# Point mutations in a nanobody against an ArsR-type helix-turn-helix protein

Target, an HTH arsR-type domain-containing protein from Erythrobacteraceae: MELSNRLSALGHETRLKIVQALAERPEGMSSTDIAEHVGVMPTNTSSHLSVLRAAGLVSSEKKGRVVTYRLETEILKSVQANIGTLTKNHSNVSKNA

Starting binder, a 116-residue nanobody (VHH): EVKLVESGGGLVQPGGSLRLSCAASGSTLPFLLMGWYRQTPGKQRDLVADIESNGSTLYGDSVKGRFTISRDNTKNTVYLQMNSLKPEDTAVYYCYGVDSGLNEYWGQGTQVTVSS

A model of the two together, with the target as the first chain:
């Protein structure tokens, strides 16, 4: 399981903005739309998307001649759940036996 | 130290072919994604193609059908077969990779010039 990789992928200001934009657009966004929405250069957007794809947080799909990127929400939910267990385990270590 | 080393660039006539290679040296981690970007003077780097370790490929619009990306996962090596080359393909081509620790790497670039 790749929790540390997923956290590392999310631990960048621009990548977090990309994830937020994709979360608001469940139908997906092109790299050009993402770059415009987030306010960064297209090249930087493509490389950030590659890191997010490598971490499994984003997938790509070709719709006609346009590549569309979508958030992998089930993977993100897994990250949320794992973070939740860290805070719970901190306050209740003896109760996990 | 991990380095991406490109080879295969050069001068070619329109309609010709070139094959680019890129190998990761010094790496103890497998690469999850490897690929190629290109840059012309005064423009930003554009994605040419990438390939994930599972074989999934992604191509930029301008190279679809003419370029083929492939990789050898056992050697952390990626290849770009460029066919039917056009003058607009003239650029510096950069190897790019993301390893299993999500570290990003860029090569130093190799010049491809398509000119009659």

The site centres on a target helix that carries Thr43, Ser46, Ser47, Ser50, Val51, Arg53, Ala54 and Ala55. Most of these side chains are small, and only Arg53 is charged. Target Asn5 and Ala9 adjoin them from another helix, and Lys62, Val67 and Tyr69 from nearby strands.

All structures and binding outcomes here are computed, and none has been measured. Residues are numbered sequentially along each chain, without an antibody numbering scheme. Each design adds one mutation to the working design, meaning the best so far, which is initially the starting nanobody.

## Leu32→Ile

Binder Leu32, in CDR1, rests against target Ala54. For binding to the target, Leu32→Ile is predicted to be strongly detrimental. The mutant cannot be placed reliably on the target, so there are no contacts to explain why moving a side-chain branch costs so much in this sequence. The working design is unchanged.

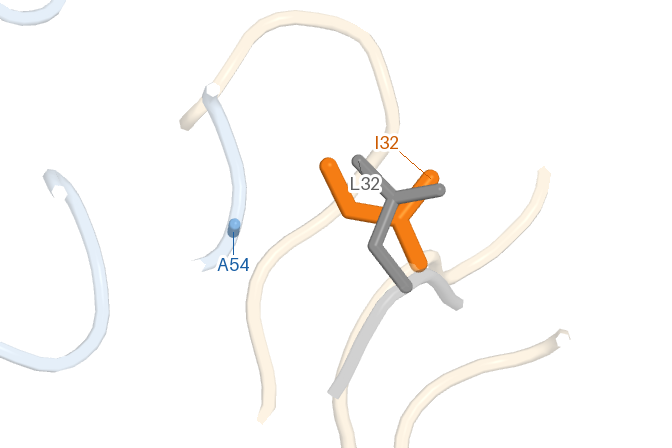
Leu32→Ile beside target Ala54, with the old side chain in gray, the new one in orange and target residues in blue. Only one of the repeated predictions is pictured each time, with dashes for its possible hydrogen bonds; the discussion ignores those that don't recur across predictions.

## Tyr96→Ser

Binder Tyr96, in CDR3, lies against target Ser50. In the model, Tyr96→Ser seems to hurt binding severely. No dependable binding geometry emerges. Serine keeps a hydroxyl but lacks the ring, and is probably too short to cover the helix surface. Tyr96 stays.

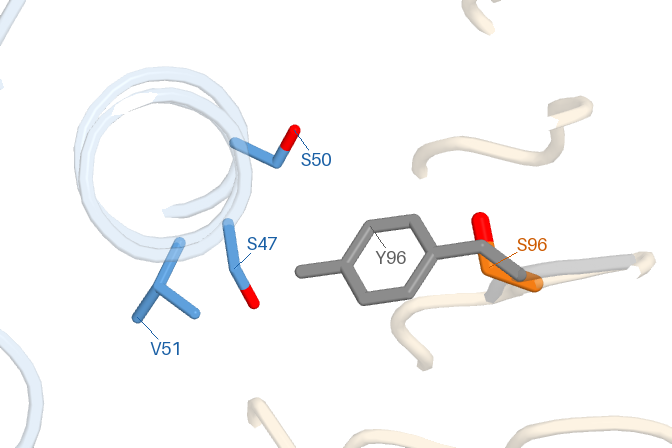
Tyr96→Ser with target Ser47, Ser50 and Val51.

## Tyr96→Arg

This design replaces the same tyrosine over target Ser50 with a long, positively charged residue. The predicted affinity conferred by Tyr96→Arg trails that of the working design by a wide margin. The binder's placement is again uncertain. Together with the serine result, this suggests that the flat aromatic ring supplies something that neither length nor polarity replaces. Tyr96 is kept.

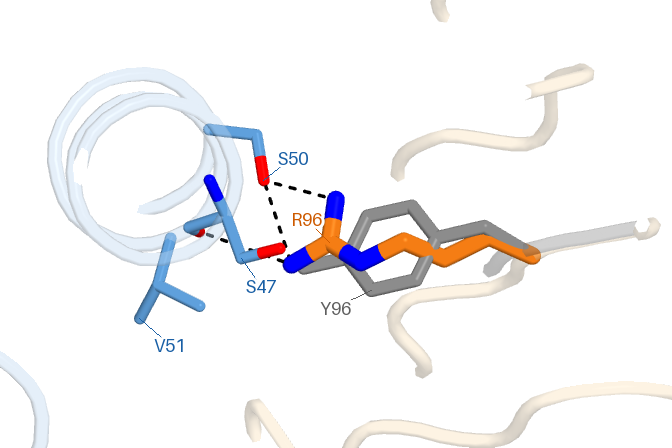
Tyr96→Arg with target Ser47, Ser50 and Val51.

## Ser100→Ile

Binder Ser100, in CDR3, hydrogen-bonds through its backbone to target Asn5. For modelled binding, Ser100→Ile is detrimental. The resulting complex is too uncertain to assign contacts. A backbone bond needs no particular side chain, so the bulky isoleucine may act indirectly, by changing the shape of the loop. The mutation is dropped.

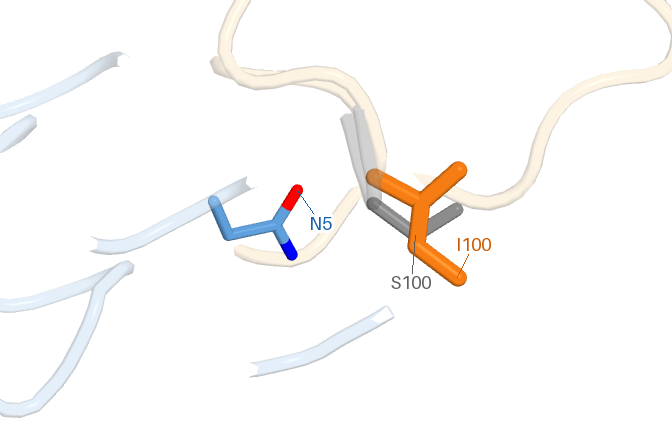
Ser100→Ile near target Asn5.

## Glu52→Tyr

Binder Glu52, in CDR2, forms a salt bridge with target Arg53, as does binder Asp50. Glu52→Tyr appears to weaken predicted binding greatly. The mutant has no well-defined position on the target. One possibility is that a broad, rigid ring fits poorly beside Arg53, although this design alone cannot separate added bulk from lost charge. Tyrosine is not adopted.

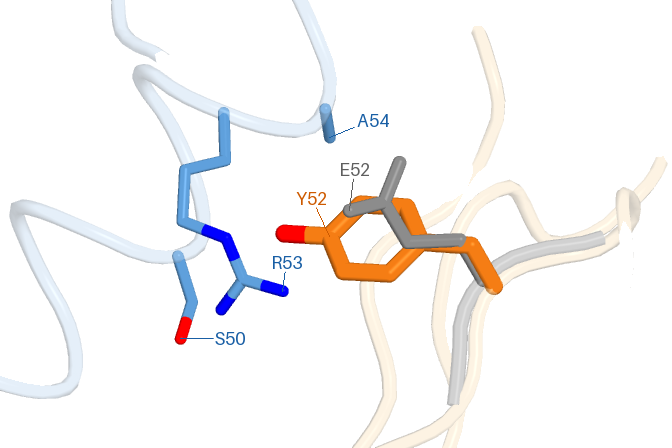
Glu52→Tyr, laid onto the earlier design's pose, with target Ser50, Arg53 and Ala54.

## Glu52→Met

Here the glutamate paired with target Arg53 becomes a flexible, uncharged methionine. The computed affinity conferred by Glu52→Met exceeds that of the working design. Met52 only grazes target Arg53 and Ala54, so its contacts explain little of the gain. The salt bridge seems dispensable: methionine may avoid the cost of stripping water from a second carboxylate, while bending into space that tyrosine cannot use. Met52 enters the working design.

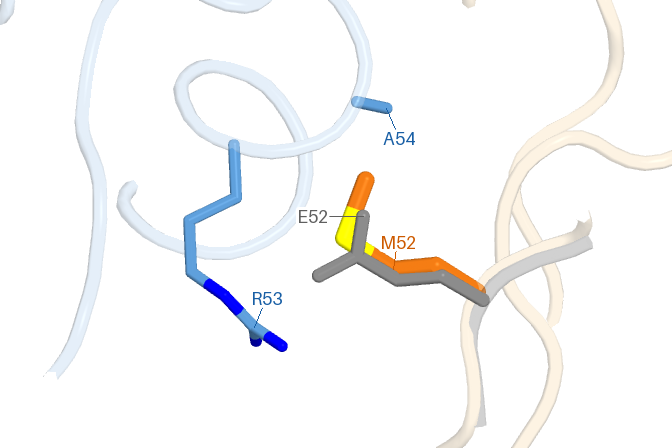
Glu52→Met with target Arg53 and Ala54.

## Leu32→Ile alongside Met52

Binder Leu32, which contacts target Ala54, is again changed to isoleucine, now with Met52 present. For binding to the target, the mutation is predicted to be beneficial. Ile32 keeps the contact with Ala54, and binder Leu102 regains the contact with that alanine that it had at the start.

The same mutation is strongly unfavorable alongside Glu52, so its effect depends on position 52. Both positions face the same end of the target helix, and methionine may let the binder settle in a way that suits isoleucine. The working design now carries Ile32 and Met52.

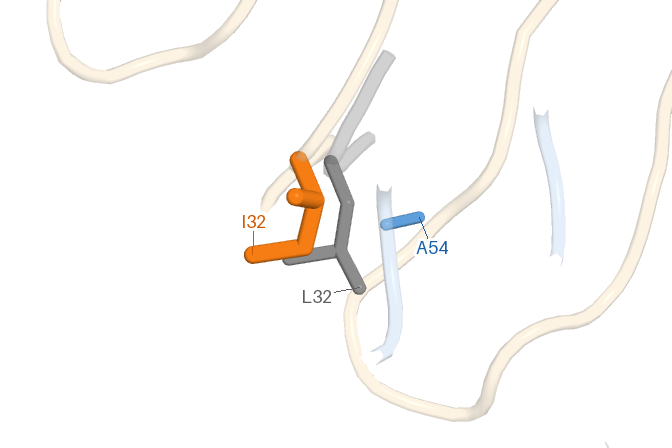
Leu32→Ile beside target Ala54.

## Leu102→Ala

Binder Leu102, in CDR3, spans two target helices, touching Asn5 and Ala9 on one and Val51, Ala54 and Ala55 on the other. In the prediction, Leu102→Ala seems to hurt binding. Ala102 reaches only target Ser8 and Ala9. Binder Val98 picks up target Val51, while binder Leu58 loses target Tyr69. A methyl group is probably too small to fill the largely nonpolar space between the helices. Leu102 is retained.

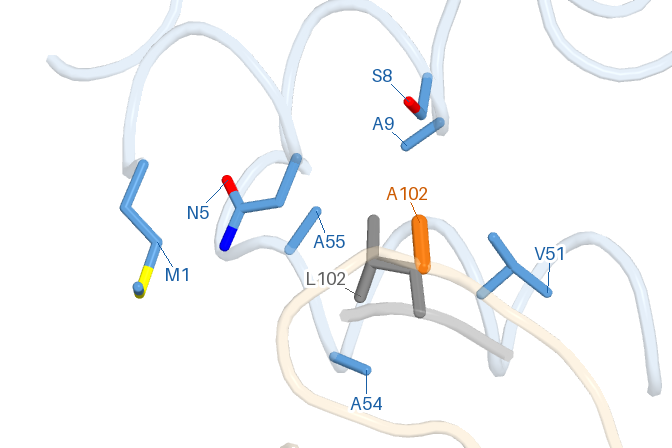
Leu102→Ala among target Asn5, Ser8, Ala9, Val51, Ala54 and Ala55.

## Leu33→Ile

In the working design, Leu33 of CDR1 sits against target Ser50. The expected affinity with Leu33→Ile falls below that of the working design. Ile33 touches target Arg53 and Ala54 as well as Ser50, so lost contact does not account for the result. Branching next to the backbone may fit less comfortably here. Leu33 stays.

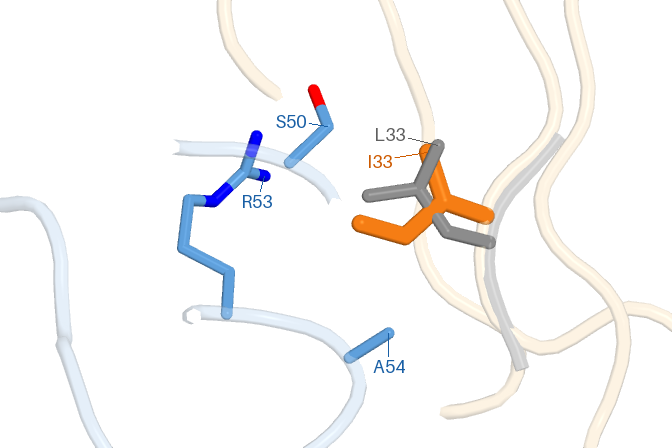
Leu33→Ile with target Ser50, Arg53 and Ala54.

## Ser100→Pro

Binder Ser100, whose backbone bonds to target Asn5, becomes proline. For predicted binding, Ser100→Pro is roughly neutral. Pro100 preserves the hydrogen bond, which suggests that the serine hydroxyl matters little and that the loop accepts a compact ring more readily than isoleucine. With no clear gain, the working design keeps serine.

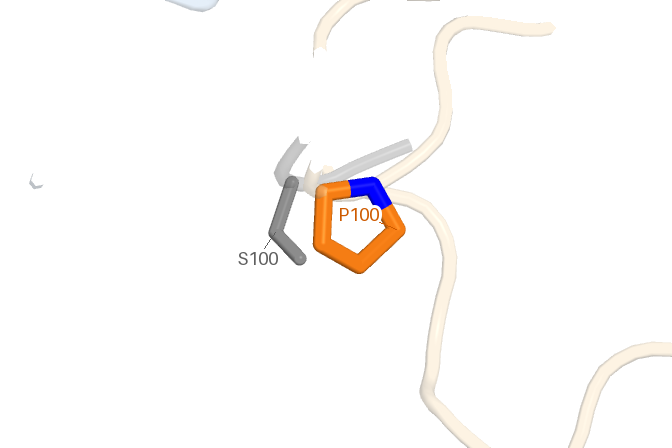
Ser100→Pro, with no target residue close enough to be drawn.

## Glu104→Phe

Binder Glu104, in CDR3, leans on target Val51. Glu104→Phe appears to damage modelled binding badly. Phe104 spreads over target Ser47, Ser50 and Val51, and binder Tyr96 loses its contact with Ser50. The new ring probably competes for the surface that Tyr96 covers, which agrees with the sensitivity of that tyrosine to mutation. Glu104 is kept.

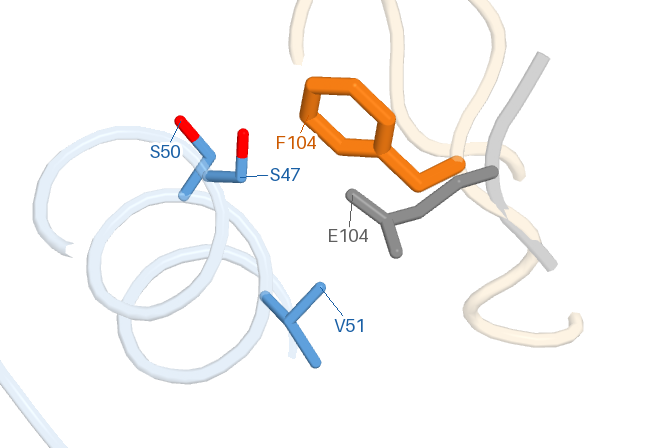
Glu104→Phe with target Ser47, Ser50 and Val51.

## Leu102→Gly

This design removes the binder side chain that lies among target Asn5, Ala9, Val51, Ala54 and Ala55. The predicted affinity conferred by Leu102→Gly falls far short of that of the working design. Gly102 makes only a backbone hydrogen bond to Asn5. Elsewhere, binder Asp61 gains a salt bridge to target Arg65, binder Val98 reaches Val51, and binder Leu58 parts from target Tyr69.

The new interactions apparently cannot replace the lost nonpolar packing, and glycine may also loosen the loop. The penalty grows from alanine to glycine as the side chain shrinks. Leu102 remains.

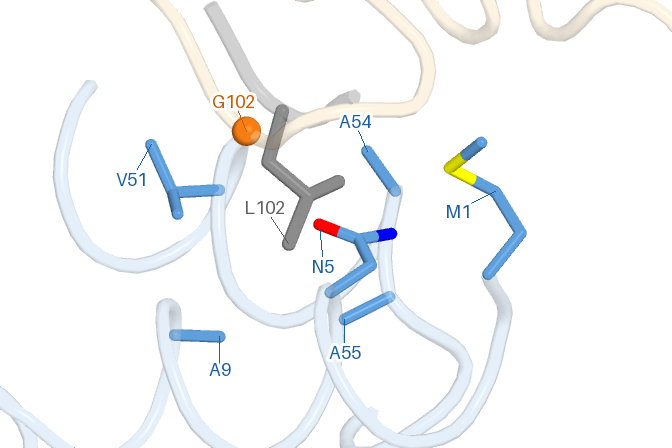
Leu102→Gly among target Asn5, Ala9, Val51, Ala54 and Ala55.

## Val98→Leu

Binder Val98, in CDR3, contacts target Ala54. For binding to the target, Val98→Leu is computed to be highly detrimental. Leu98 meets target Val51 instead. Binder Leu33 and Tyr96 both lose target Ser50, and binder Leu102 loses Ala54. In exchange, binder Tyr37 hydrogen-bonds to target Ser50 and the backbone of Ser46, and binder Met52 settles against target Arg53. The longer side chain likely shifts the binder along the helix and disturbs the central packing. Val98 is retained.

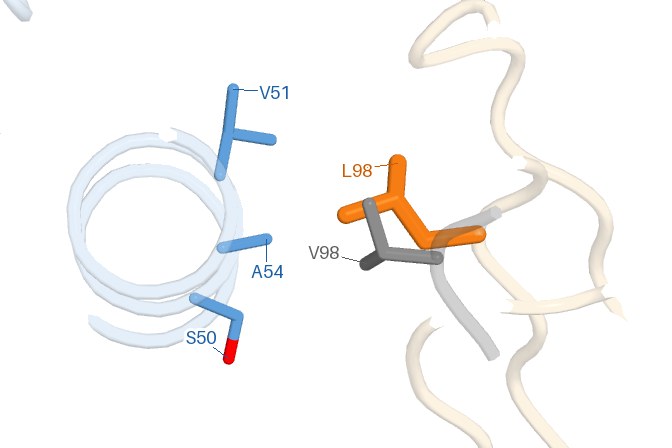
Val98→Leu with target Ser50, Val51 and Ala54.

## Leu58→Val

Binder Leu58, in CDR2, touches target Arg53 and the strand residues Val67 and Tyr69. In the model, Leu58→Val seems to help binding. Val58 contacts only Val67, while binder Met52 now rests against Arg53. The shorter side chain may give the arginine room to lie along the methionine while preserving a nonpolar contact with the strand. Val58 joins Ile32 and Met52 in the working design.

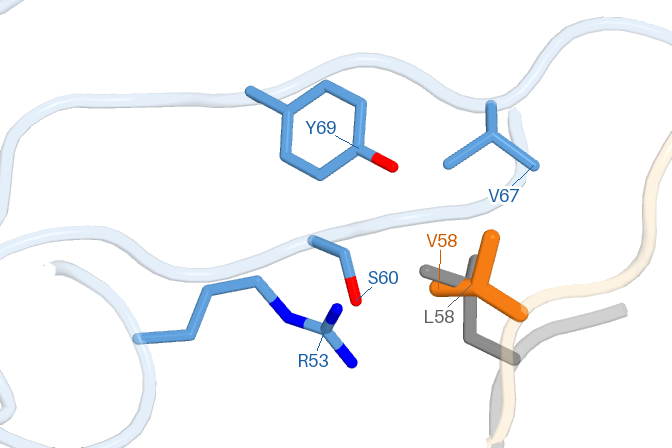
Leu58→Val with target Arg53, Ser60, Val67 and Tyr69.

## Leu29→Ser

Binder Leu29, in CDR1, has no consistent contact with the target. The predicted affinity conferred by Leu29→Ser about equals that of the working design. Ser29 likewise finds no lasting partner, which probably explains the tolerance. Binder Tyr96 loses a hydrogen bond to the backbone of target Ser47, at no evident cost. The mutation is not carried forward.

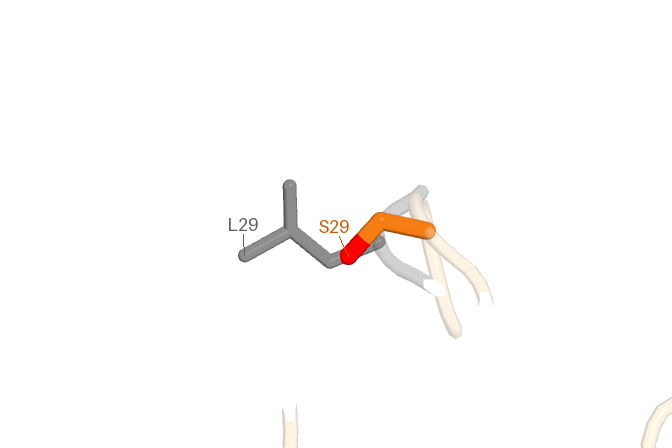
Leu29→Ser, with no target residue near enough to be shown.

## Ile32→Tyr

Binder Ile32 lies against target Ala54. For modelled binding, Ile32→Tyr is strongly detrimental. Tyr32 still touches Ala54, and also reaches target Met1 and hydrogen-bonds to target Asn5. Binder Val58 and Tyr96 gain contacts with target Arg53 and Ser47, respectively, but binder Leu102 loses target Ala55. The large ring may crowd the region between the helices and keep Leu102 from seating fully. Ile32 stays.

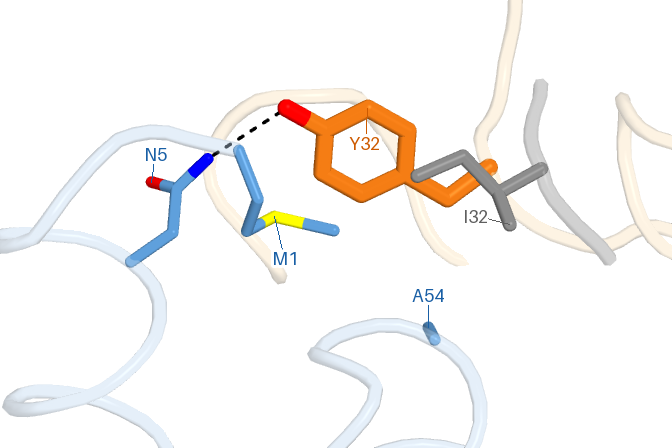
Ile32→Tyr with target Met1, Asn5 and Ala54.

## Leu102→Phe

In the working design, binder Leu102 contacts target Asn5, Ala9, Ala54 and Ala55. Leu102→Phe seems to hurt predicted binding severely. Phe102 keeps these partners and adds target Val51, and binder Asp50 gains a hydrogen bond to target Ser50. Binder Val98, however, loses Ala54. Phenylalanine probably overfills a space that alanine and glycine underfill. Leu102 is kept.

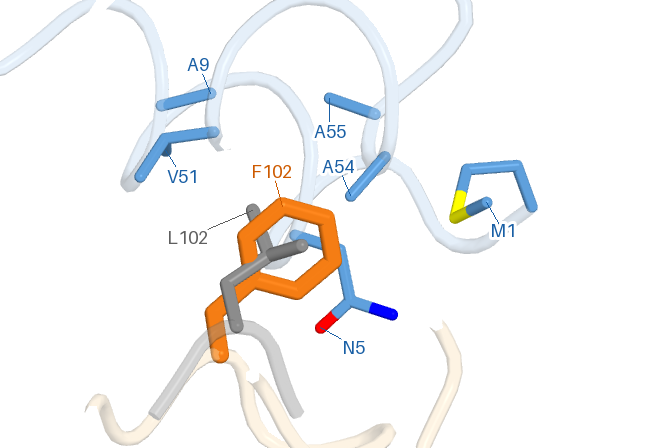
Leu102→Phe among target Asn5, Ala9, Val51, Ala54 and Ala55.

## Leu32→Ile, Glu52→Met and Leu58→Val together

The best design overall carries these three mutations. Its predicted binding is far better than that of the starting nanobody, and its interface is modelled with confidence.

Final sequence: EVKLVESGGGLVQPGGSLRLSCAASGSTLPFILMGWYRQTPGKQRDLVADIMSNGSTVYGDSVKGRFTISRDNTKNTVYLQMNSLKPEDTAVYYCYGVDSGLNEYWGQGTQVTVSS

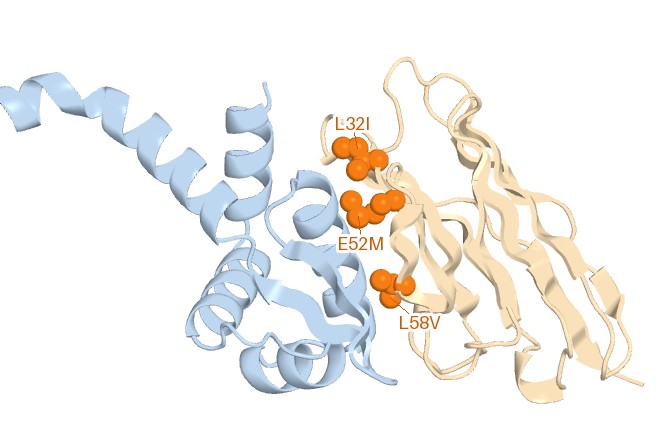
The final complex, with the target in pale blue, the binder in pale orange and the mutated side chains Ile32, Met52 and Val58 as orange spheres.

## What the target wants from a binder

The predictions favor closely sized aliphatic side chains around target Ala54. Binder position 102 does best with leucine, which bridges the two helices, and position 98 prefers valine to leucine. Position 32 prefers isoleucine when Met52 is present, but leucine alongside Glu52. Over target Ser50, the favored cover is the aromatic ring of binder Tyr96 together with Leu33.

At target Arg53, the predictions favor a salt bridge from binder Asp50 with a flexible, neutral methionine at 52, and a compact valine at 58 against target Val67. Binder position 100 holds target Asn5 through its backbone and accepts serine or proline, but not isoleucine. Framework residues Tyr37, Gln44 and Arg45 meet the target between Met41 and Ser47, and binder Lys64 lies near the like-charged target Lys62, but none of these positions is tested.

The changes to avoid, according to the predictions, are shrinking Leu102, removing the ring of Tyr96, lengthening Val98, and placing aromatic rings at binder positions 32, 52, 102 or 104. Several of the larger residues touch more of the target yet cost a neighbor its contact, so the favored side chain is one that fits its own space and leaves the surrounding packing intact.